# A nanobody on the surface of ribosomal protein L23A

The nanobody in this tutorial covers a patch of helices and loops where glutamates surround exposed hydrophobic side chains. The patch belongs to the putative 60S ribosomal protein L23A of Entamoeba invadens IP1. All structures here are computer models, so read every effect on binding as a prediction.

Target sequence: MAGKKVTSTHFRCAPTKKQPKSPKYARCIKSNRIKLDEFAVIKFPLSTETALKMIEDHNTIVFLCDQRANKATIKRAVEKRYQTKVVKINTLVRLDGLKKAFVRLAPNVEAMEVATKIGLF

Starting nanobody: QVQLQESGGGLVQAGGSLRLSCAVSGISSPISAGYWYRQAPGKQRELVAIIFRSGRTYYADSAKGRFTISRDNTKNTVYLQMDNLKPEDTAVYYCNAFYRDDRYWGQGTQVTVSS

Co-folded model of the target and the binder:
Amino acid sequence: MAGKKVTSTHFRCAPTKKQPKSPKYARCIKSNRIKLDEFAVIKFPLSTETALKMIEDHNTIVFLCDQRANKATIKRAVEKRYQTKVVKINTLVRLDGLKKAFVRLAPNVEAMEVATKIGLF
Amino acid sequence: QVQLQESGGGLVQAGGSLRLSCAVSGISSPISAGYWYRQAPGKQRELVAIIFRSGRTYYADSAKGRFTISRDNTKNTVYLQMDNLKPEDTAVYYCNAFYRDDRYWGQGTQVTVSS
Repeated sequence: MAGKKVTSTHFRCAPTKKQPKSPKYARCIKSNRIKLDEFAVIKFPLSTETALKMIEDHNTIVFLCDQRANKATIKRAVEKRYQTKVVKINTLVRLDGLKKAFVRLAPNVEAMEVATKIGLF
Repeated sequence: QVQLQESGGGLVQAGGSLRLSCAVSGISSPISAGYWYRQAPGKQRELVAIIFRSGRTYYADSAKGRFTISRDNTKNTVYLQMDNLKPEDTAVYYCNAFYRDDRYWGQGTQVTVSS
């Protein structure tokens, strides 16, 4: 019973983060998400060997995007900018702070044709 | 060092055929993709055909049905067979190879189709 020292903060669980002033409190990045449009979201498509293989094998174009863009935002931007239909997006954040997006197109859309039109070739 | 050498260009009568070759040297593995472009006088360079390492091909509308791109990975050579040539096919034809994330260009070979 002596273990209940004067914990006037009502905390029984020490694992609770101690001060709410940590980064989990309002972040500037969240306040800036609504400023992104389709031209700011998508930086450029990648033309690496791996990216070309994705176009050929998986009907998928690889883009570099703003790190603040989520999958839904990227989907809308790609569909609007390139007049195509997206069925799936996977993302990762690179060490340089850009987001790499693997944008899989609908089966009735040829990623090769889209890539040619955007000048990837 | 990676180098591309085009050959097979020249003067041909309309309706004739030419086969362009692009030998790629200085590589230790097959190129990821081979390309043929052309540039007519006073016009922008345009894509003609692509061949990928898998053998899959793509053709610009102006080339479909008349041109055939192929590759020989043993010789590291990309070919463009051009049939039923027309005067509007007159241009400098450039080979391009995509290899280890870089693009390499040849010097170009002149194709002239007389009427």

Numbering runs sequentially along each chain, with no antibody scheme. Each design is made from, and compared with, the best one so far, called the template.

At the start, the binder's CDR3 lies along target residues Ser47 to Leu52, and its CDR2 faces target Glu56, Met112 and Glu113. Binder residues Tyr35, Tyr37 and Ile50 gather around the target's terminal Phe121.

## The contact residues of the three loops

What does F52L/R103Y do? It is predicted to bind more weakly. In the template, binder Phe52 rests against target Glu56 and Met112, and binder Arg103 hydrogen-bonds to the backbone of target Leu120. The new design cannot be placed reliably, so what replaces these contacts is unknown.

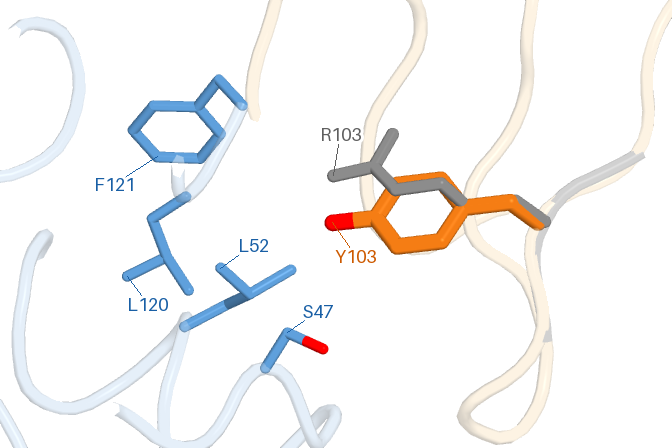
R103Y, overlaid on the template's pose, with the old side chain gray, the new one orange, and target Ser47, Leu52, Leu120 and Phe121 blue. Dashes in these pictures mark polar contacts in a single prediction; a bond that most other predictions lack is treated as absent in the text.

How does F98I/Y99F fare? Weaker binding is predicted, again without a dependable pose. Binder Phe98 spans target Ser47, Thr48, Glu49 and Leu52, while binder Tyr99 has no lasting contact. That makes position 98 the likelier cause, perhaps because isoleucine branches close to the backbone.

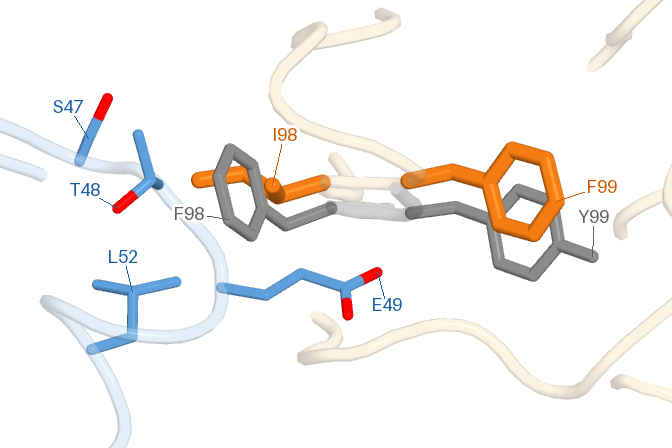
F98I/Y99F near target Ser47, Thr48, Glu49 and Leu52.

What about F52H/Y58E? The design is predicted to bind more weakly, and its placement is uncertain. Both original rings touch target Met112, and both replacements are more polar. The new glutamate may also be repelled by target Glu113, which binder Tyr58 contacts.

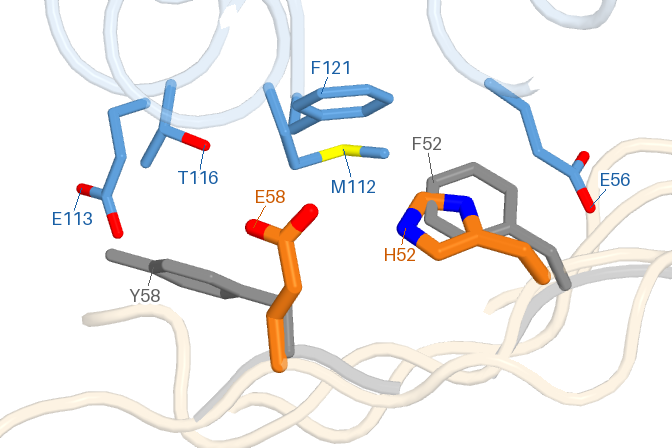
F52H/Y58E, overlaid on the template's pose, with target Glu56, Met112 and Glu113.

Does S32H/F52L change the picture? It too is expected to bind more weakly. Binder Ser32 hydrogen-bonds to target Glu49, and histidine may be too bulky there. With no settled pose, its effect cannot be separated from that of removing the binder's Phe52 ring.

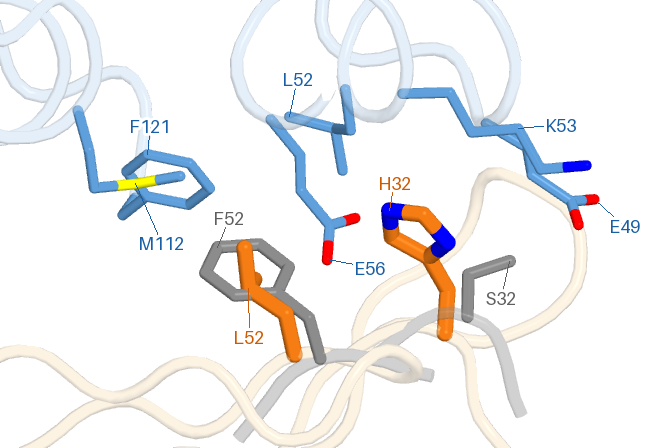
S32H/F52L beside target Glu49, Leu52, Glu56 and Met112.

How do the conservative mutations F52Y/R100K behave? The prediction is weaker binding, with no clear docking position. Binder Arg100 has no stable contact to lose, so the hydroxyl added near target Glu56 and Met112 is the more likely culprit.

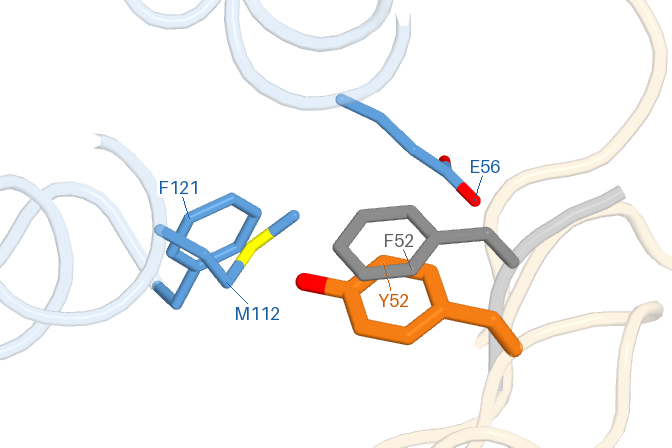
F52Y with target Glu56, Met112 and Phe121.

What follows from S32G/F98W? This design is predicted to bind more weakly and has no trustworthy pose. Glycine removes the hydroxyl that bonds to target Glu49, while tryptophan may crowd the stretch from target Ser47 to Leu52.

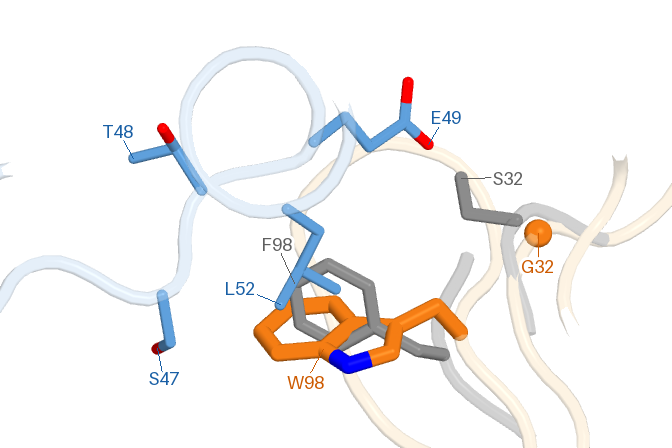
S32G/F98W, overlaid on the template's pose, with target Ser47, Thr48, Glu49 and Leu52.

## CDR3 and binder position 58

Does Y99W/D101R suit this acidic surface? It is predicted to bind more weakly, and its orientation is unresolved. Binder Asp101 touches target Thr48 and hydrogen-bonds to the backbone of target Glu49. Arginine cannot accept that bond with its side chain, which may outweigh its attractive charge.

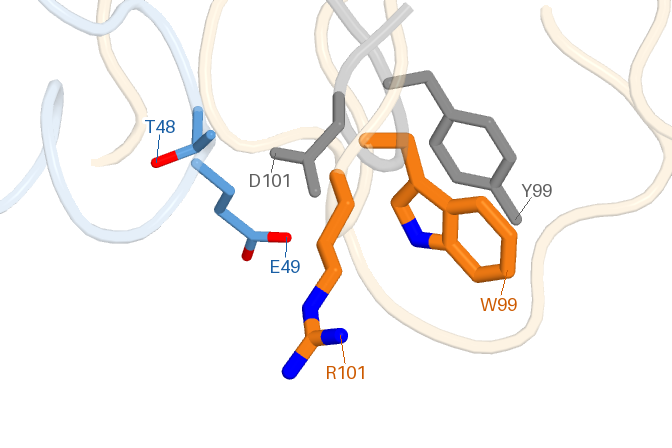
Y99W/D101R near target Thr48 and Glu49.

Where does Y58Q/R100N lead? It leads to weaker predicted binding and an uncertain pose. Glutamine adds no negative charge, but it lacks the flat ring that binder Tyr58 lays against target Met112 and Glu113. The ring itself may matter, although position 100 changes too.

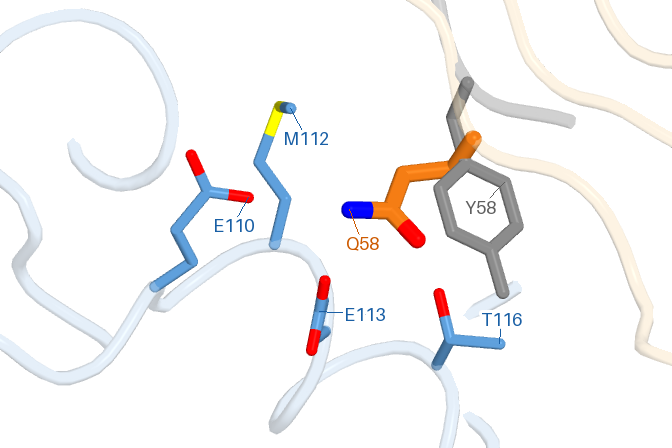
Y58Q with target Glu110, Met112, Glu113 and Thr116.

And Y58D/D101S? The model predicts weaker binding and finds no convincing arrangement. A short acid replaces the binder's ring near target Glu113, and serine may not reach the target Glu49 backbone as aspartate does. Either could be responsible.

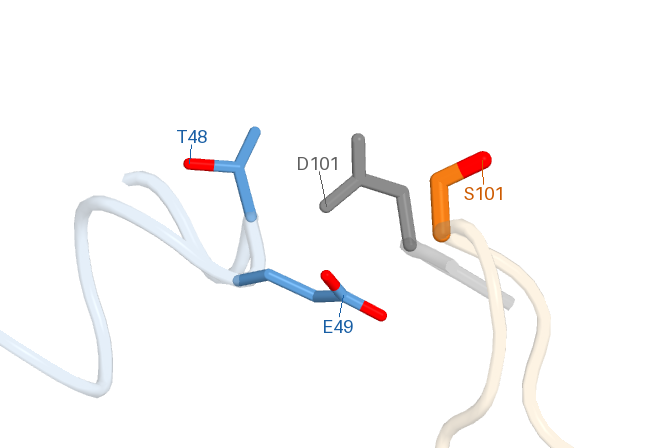
D101S, overlaid on the template's pose, with target Thr48 and Glu49.

What happens with F98L/R103Y? It is predicted to bind far more tightly and becomes the template. Binder Leu98 keeps the contacts with target Glu49 and Leu52 but gives up Ser47 and Thr48. Binder Tyr103 trades the bond to target Leu120 for contact with target Ser47 and a hydrogen bond to its backbone.

Elsewhere, binder Phe52 now reaches target Leu52, and binder Asp101 adds a bond from its own backbone to target Glu49, though their negative charges sit close. Plausibly the smaller leucine makes room for the tyrosine. R103Y also appeared in a weaker design, so its value may depend on its partner.

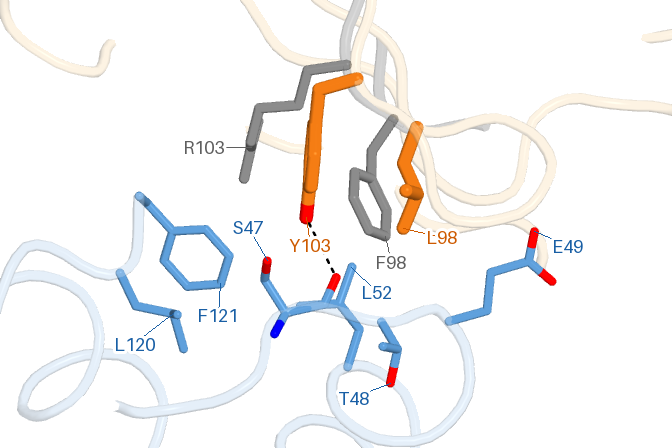
F98L/R103Y with target Ser47, Thr48, Glu49, Leu52, Leu120 and Phe121.

How does Y58H/D101Y compare with this template? It is predicted to bind more weakly. Binder His58 still touches target Met112, but hydrogen-bonds to target Thr116 in place of Glu113. Binder Tyr101 loses the aspartate's hold on target Thr48 and Glu49, and binder Arg100 loses its backbone bond to that glutamate. A new salt bridge from binder Arg53 to target Glu49 apparently does not compensate.

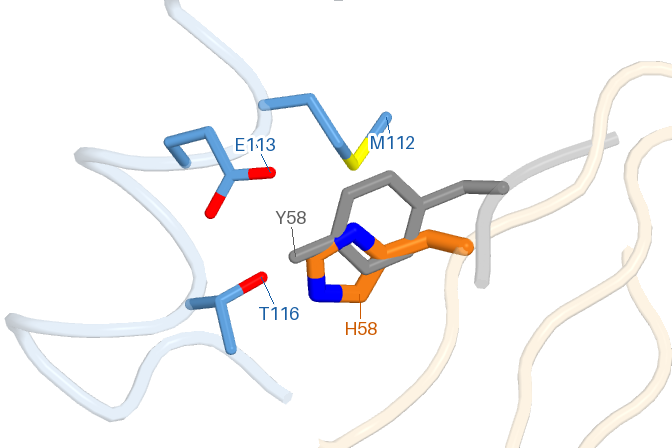
Y58H with target Met112, Glu113 and Thr116.

What is the effect of Y58M/D101K? Predicted binding is far weaker, with no reliable pose. Methionine cannot reproduce binder Tyr58's hydrogen bond to target Glu113. Lysine removes the like-charge pairing with target Glu49, but its side chain cannot accept a bond from that residue's backbone.

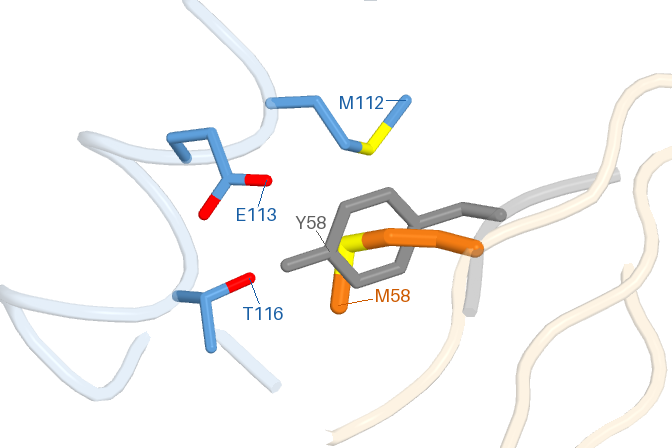
Y58M beside target Met112, Glu113 and Thr116.

Do the small mutations A33G/L98I matter? The design is predicted to bind much more weakly, and its position is undefined. Binder Ala33 only grazes target Leu52, while binder Leu98 sits against both that residue and target Glu49. Isoleucine may again be the wrong shape, though glycine could also loosen CDR1.

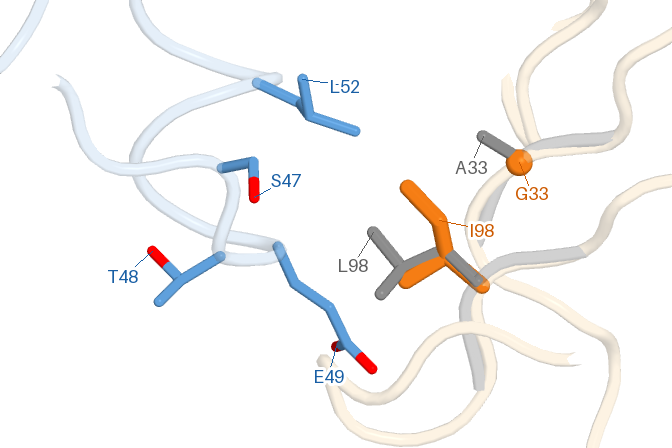
A33G/L98I, overlaid on the template's pose, with target Ser47, Thr48, Glu49 and Leu52.

## CDR2 and the target's Glu56

What comes of F52Y/R56W? It is expected to bind far more weakly and cannot be placed with confidence. Binder Arg56 lies along target Glu56 and hydrogen-bonds to its backbone. Tryptophan gives up that positive charge and flexibility, while tyrosine brings a hydroxyl toward target Leu52 and Met112.

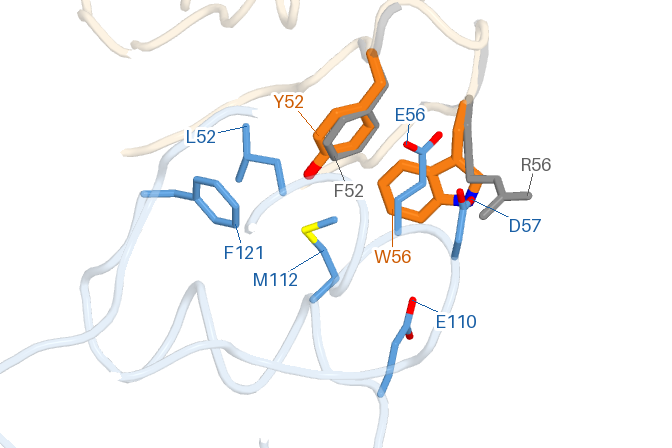
F52Y/R56W, overlaid on the template's pose, with target Leu52, Glu56, Glu110 and Met112.

And with F52Y/S54K? Much weaker binding is predicted, without a firm pose. Binder Ser54 makes a hydrogen bond to target Glu56 that lysine may be too long to keep. Every design with binder Tyr52 has lost ground, though always with a second mutation.

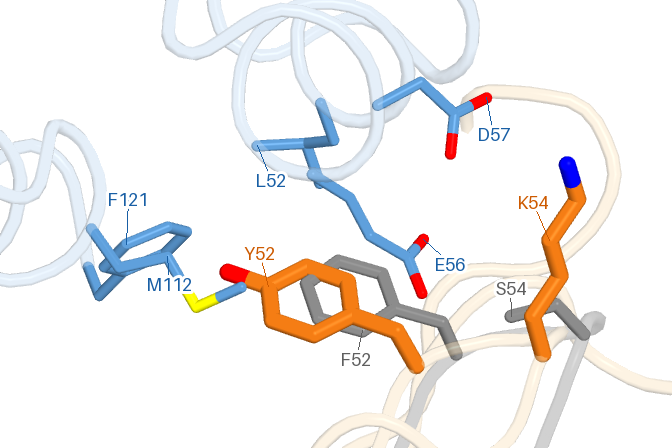
F52Y/S54K with target Leu52, Glu56, Asp57 and Met112.

How about F52V/Y103W? This design is predicted to bind far more weakly. Binder Val52 touches target Leu52 and Glu56 but no longer Met112. Binder Trp103 contacts target Ser47 and Phe121, and its hydrogen bond shifts from the serine's backbone to its side chain.

Binder Arg56 lifts off target Glu56 and forms a salt bridge with target Glu110, while binder Leu47 gains contact with target Thr116. These additions may not make up for losing target Met112 and the backbone bond.

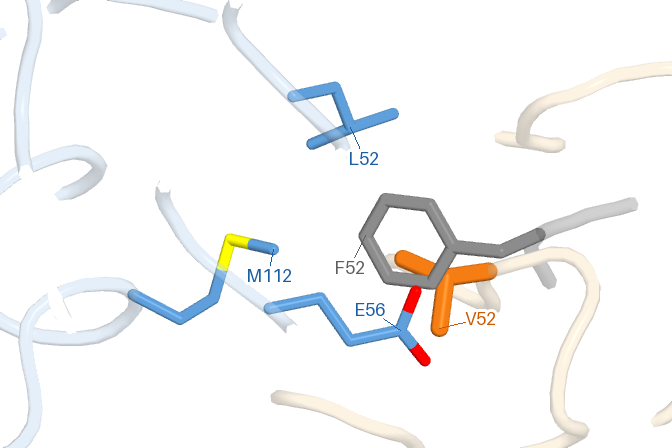
F52V with target Leu52, Glu56 and Met112.

What does F52R/R56N bring? Binding is predicted to be much weaker, and no pose stands out. Arginine puts a charge where binder Phe52 meets the hydrophobic Leu52 and Met112 of the target. Asparagine may be too short to follow binder Arg56 along target Glu56.

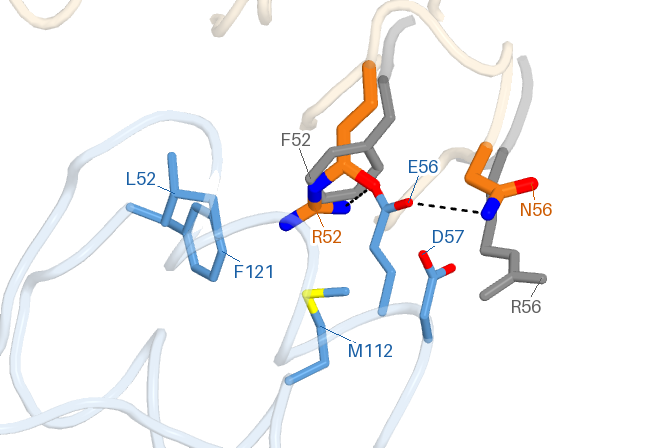
F52R/R56N with target Leu52, Glu56, Asp57 and Met112.

How does S32A/F52L do? It is predicted to bind more tightly and becomes the template. Binder Ala32 loses the hydrogen bond to target Glu49 but stays against it, and binder Arg53 forms a salt bridge with that glutamate. The binder's Leu52 keeps target Glu56 and Met112 while releasing the target's Leu52, and binder Leu47 gains target Thr116.

Removing the serine hydroxyl may leave the glutamate freer to pair with arginine. F52L appeared earlier in weaker designs, so its effect may depend on the surrounding residues.

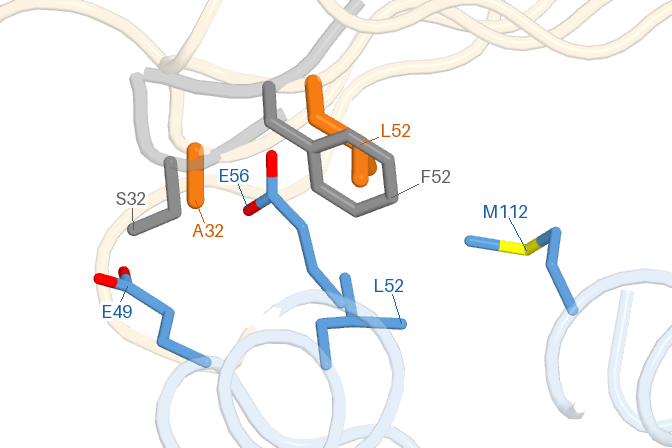
S32A/F52L with target Glu49, Leu52, Glu56 and Met112.

What does L52F/D102E do? It is predicted to bind more weakly. Binder Phe52 regains target Leu52, and binder Tyr58 regains its hydrogen bond to target Glu113, while binder position 102 makes no lasting contact with either side chain. The contacts do not explain the drop, and either mutation could cause it.

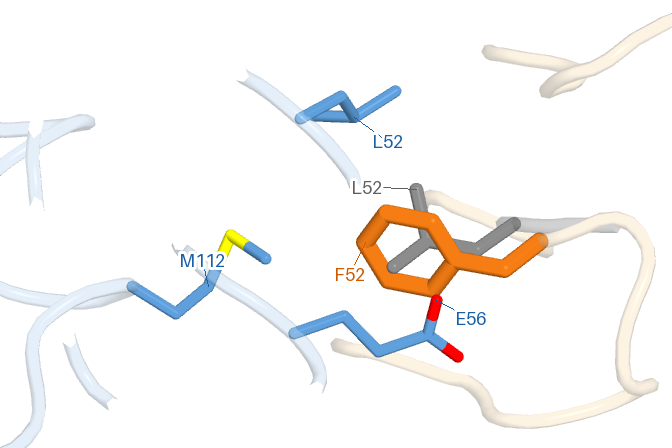
L52F with target Leu52, Glu56 and Met112.

## The interface as a whole

The best design carries S32A/F52L/F98L/R103Y. It is predicted to bind far more tightly than the starting nanobody, and its modeled interface is moderately confident.

Final nanobody: QVQLQESGGGLVQAGGSLRLSCAVSGISSPIAAGYWYRQAPGKQRELVAIILRSGRTYYADSAKGRFTISRDNTKNTVYLQMDNLKPEDTAVYYCNALYRDDYYWGQGTQVTVSS

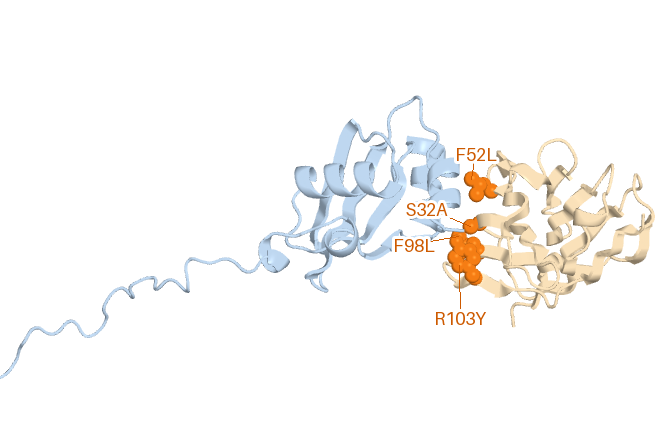
The final complex, with the target pale blue, the binder pale orange and the mutated side chains as orange spheres.

Because the mutations came in pairs, preferences at single positions are inferences. Around target Ser47 to Leu52, the predictions favor binder Leu98 together with Tyr103, which bonds to the target's backbone. They also favor keeping binder Asp101 despite its charge, apparently for its hydrogen bonds to target Glu49. The same glutamate is served by a small residue at binder position 32 and a salt bridge from binder Arg53.

Against target Glu56 and Met112, the predictions favor a nonpolar side chain at binder position 52 that is long enough to reach the methionine, with leucine in the best design. Beside it, binder Ser54 and Arg56 supply hydrogen bonds to target Glu56, the arginine also pairs with target Glu110, and binder Tyr58 covers target Met112. Binder Tyr35, Tyr37, Leu47 and Ile50 enclose target Phe121, though none was varied.

The predictions argue against polar, charged or very short side chains at binder position 52, isoleucine or tryptophan at 98, and replacing binder Tyr58 or Asp101. Although the surface is acidic, every design that introduces a lysine or arginine is predicted to bind more weakly, which suggests that fit and hydrogen-bond geometry matter more here than added positive charge.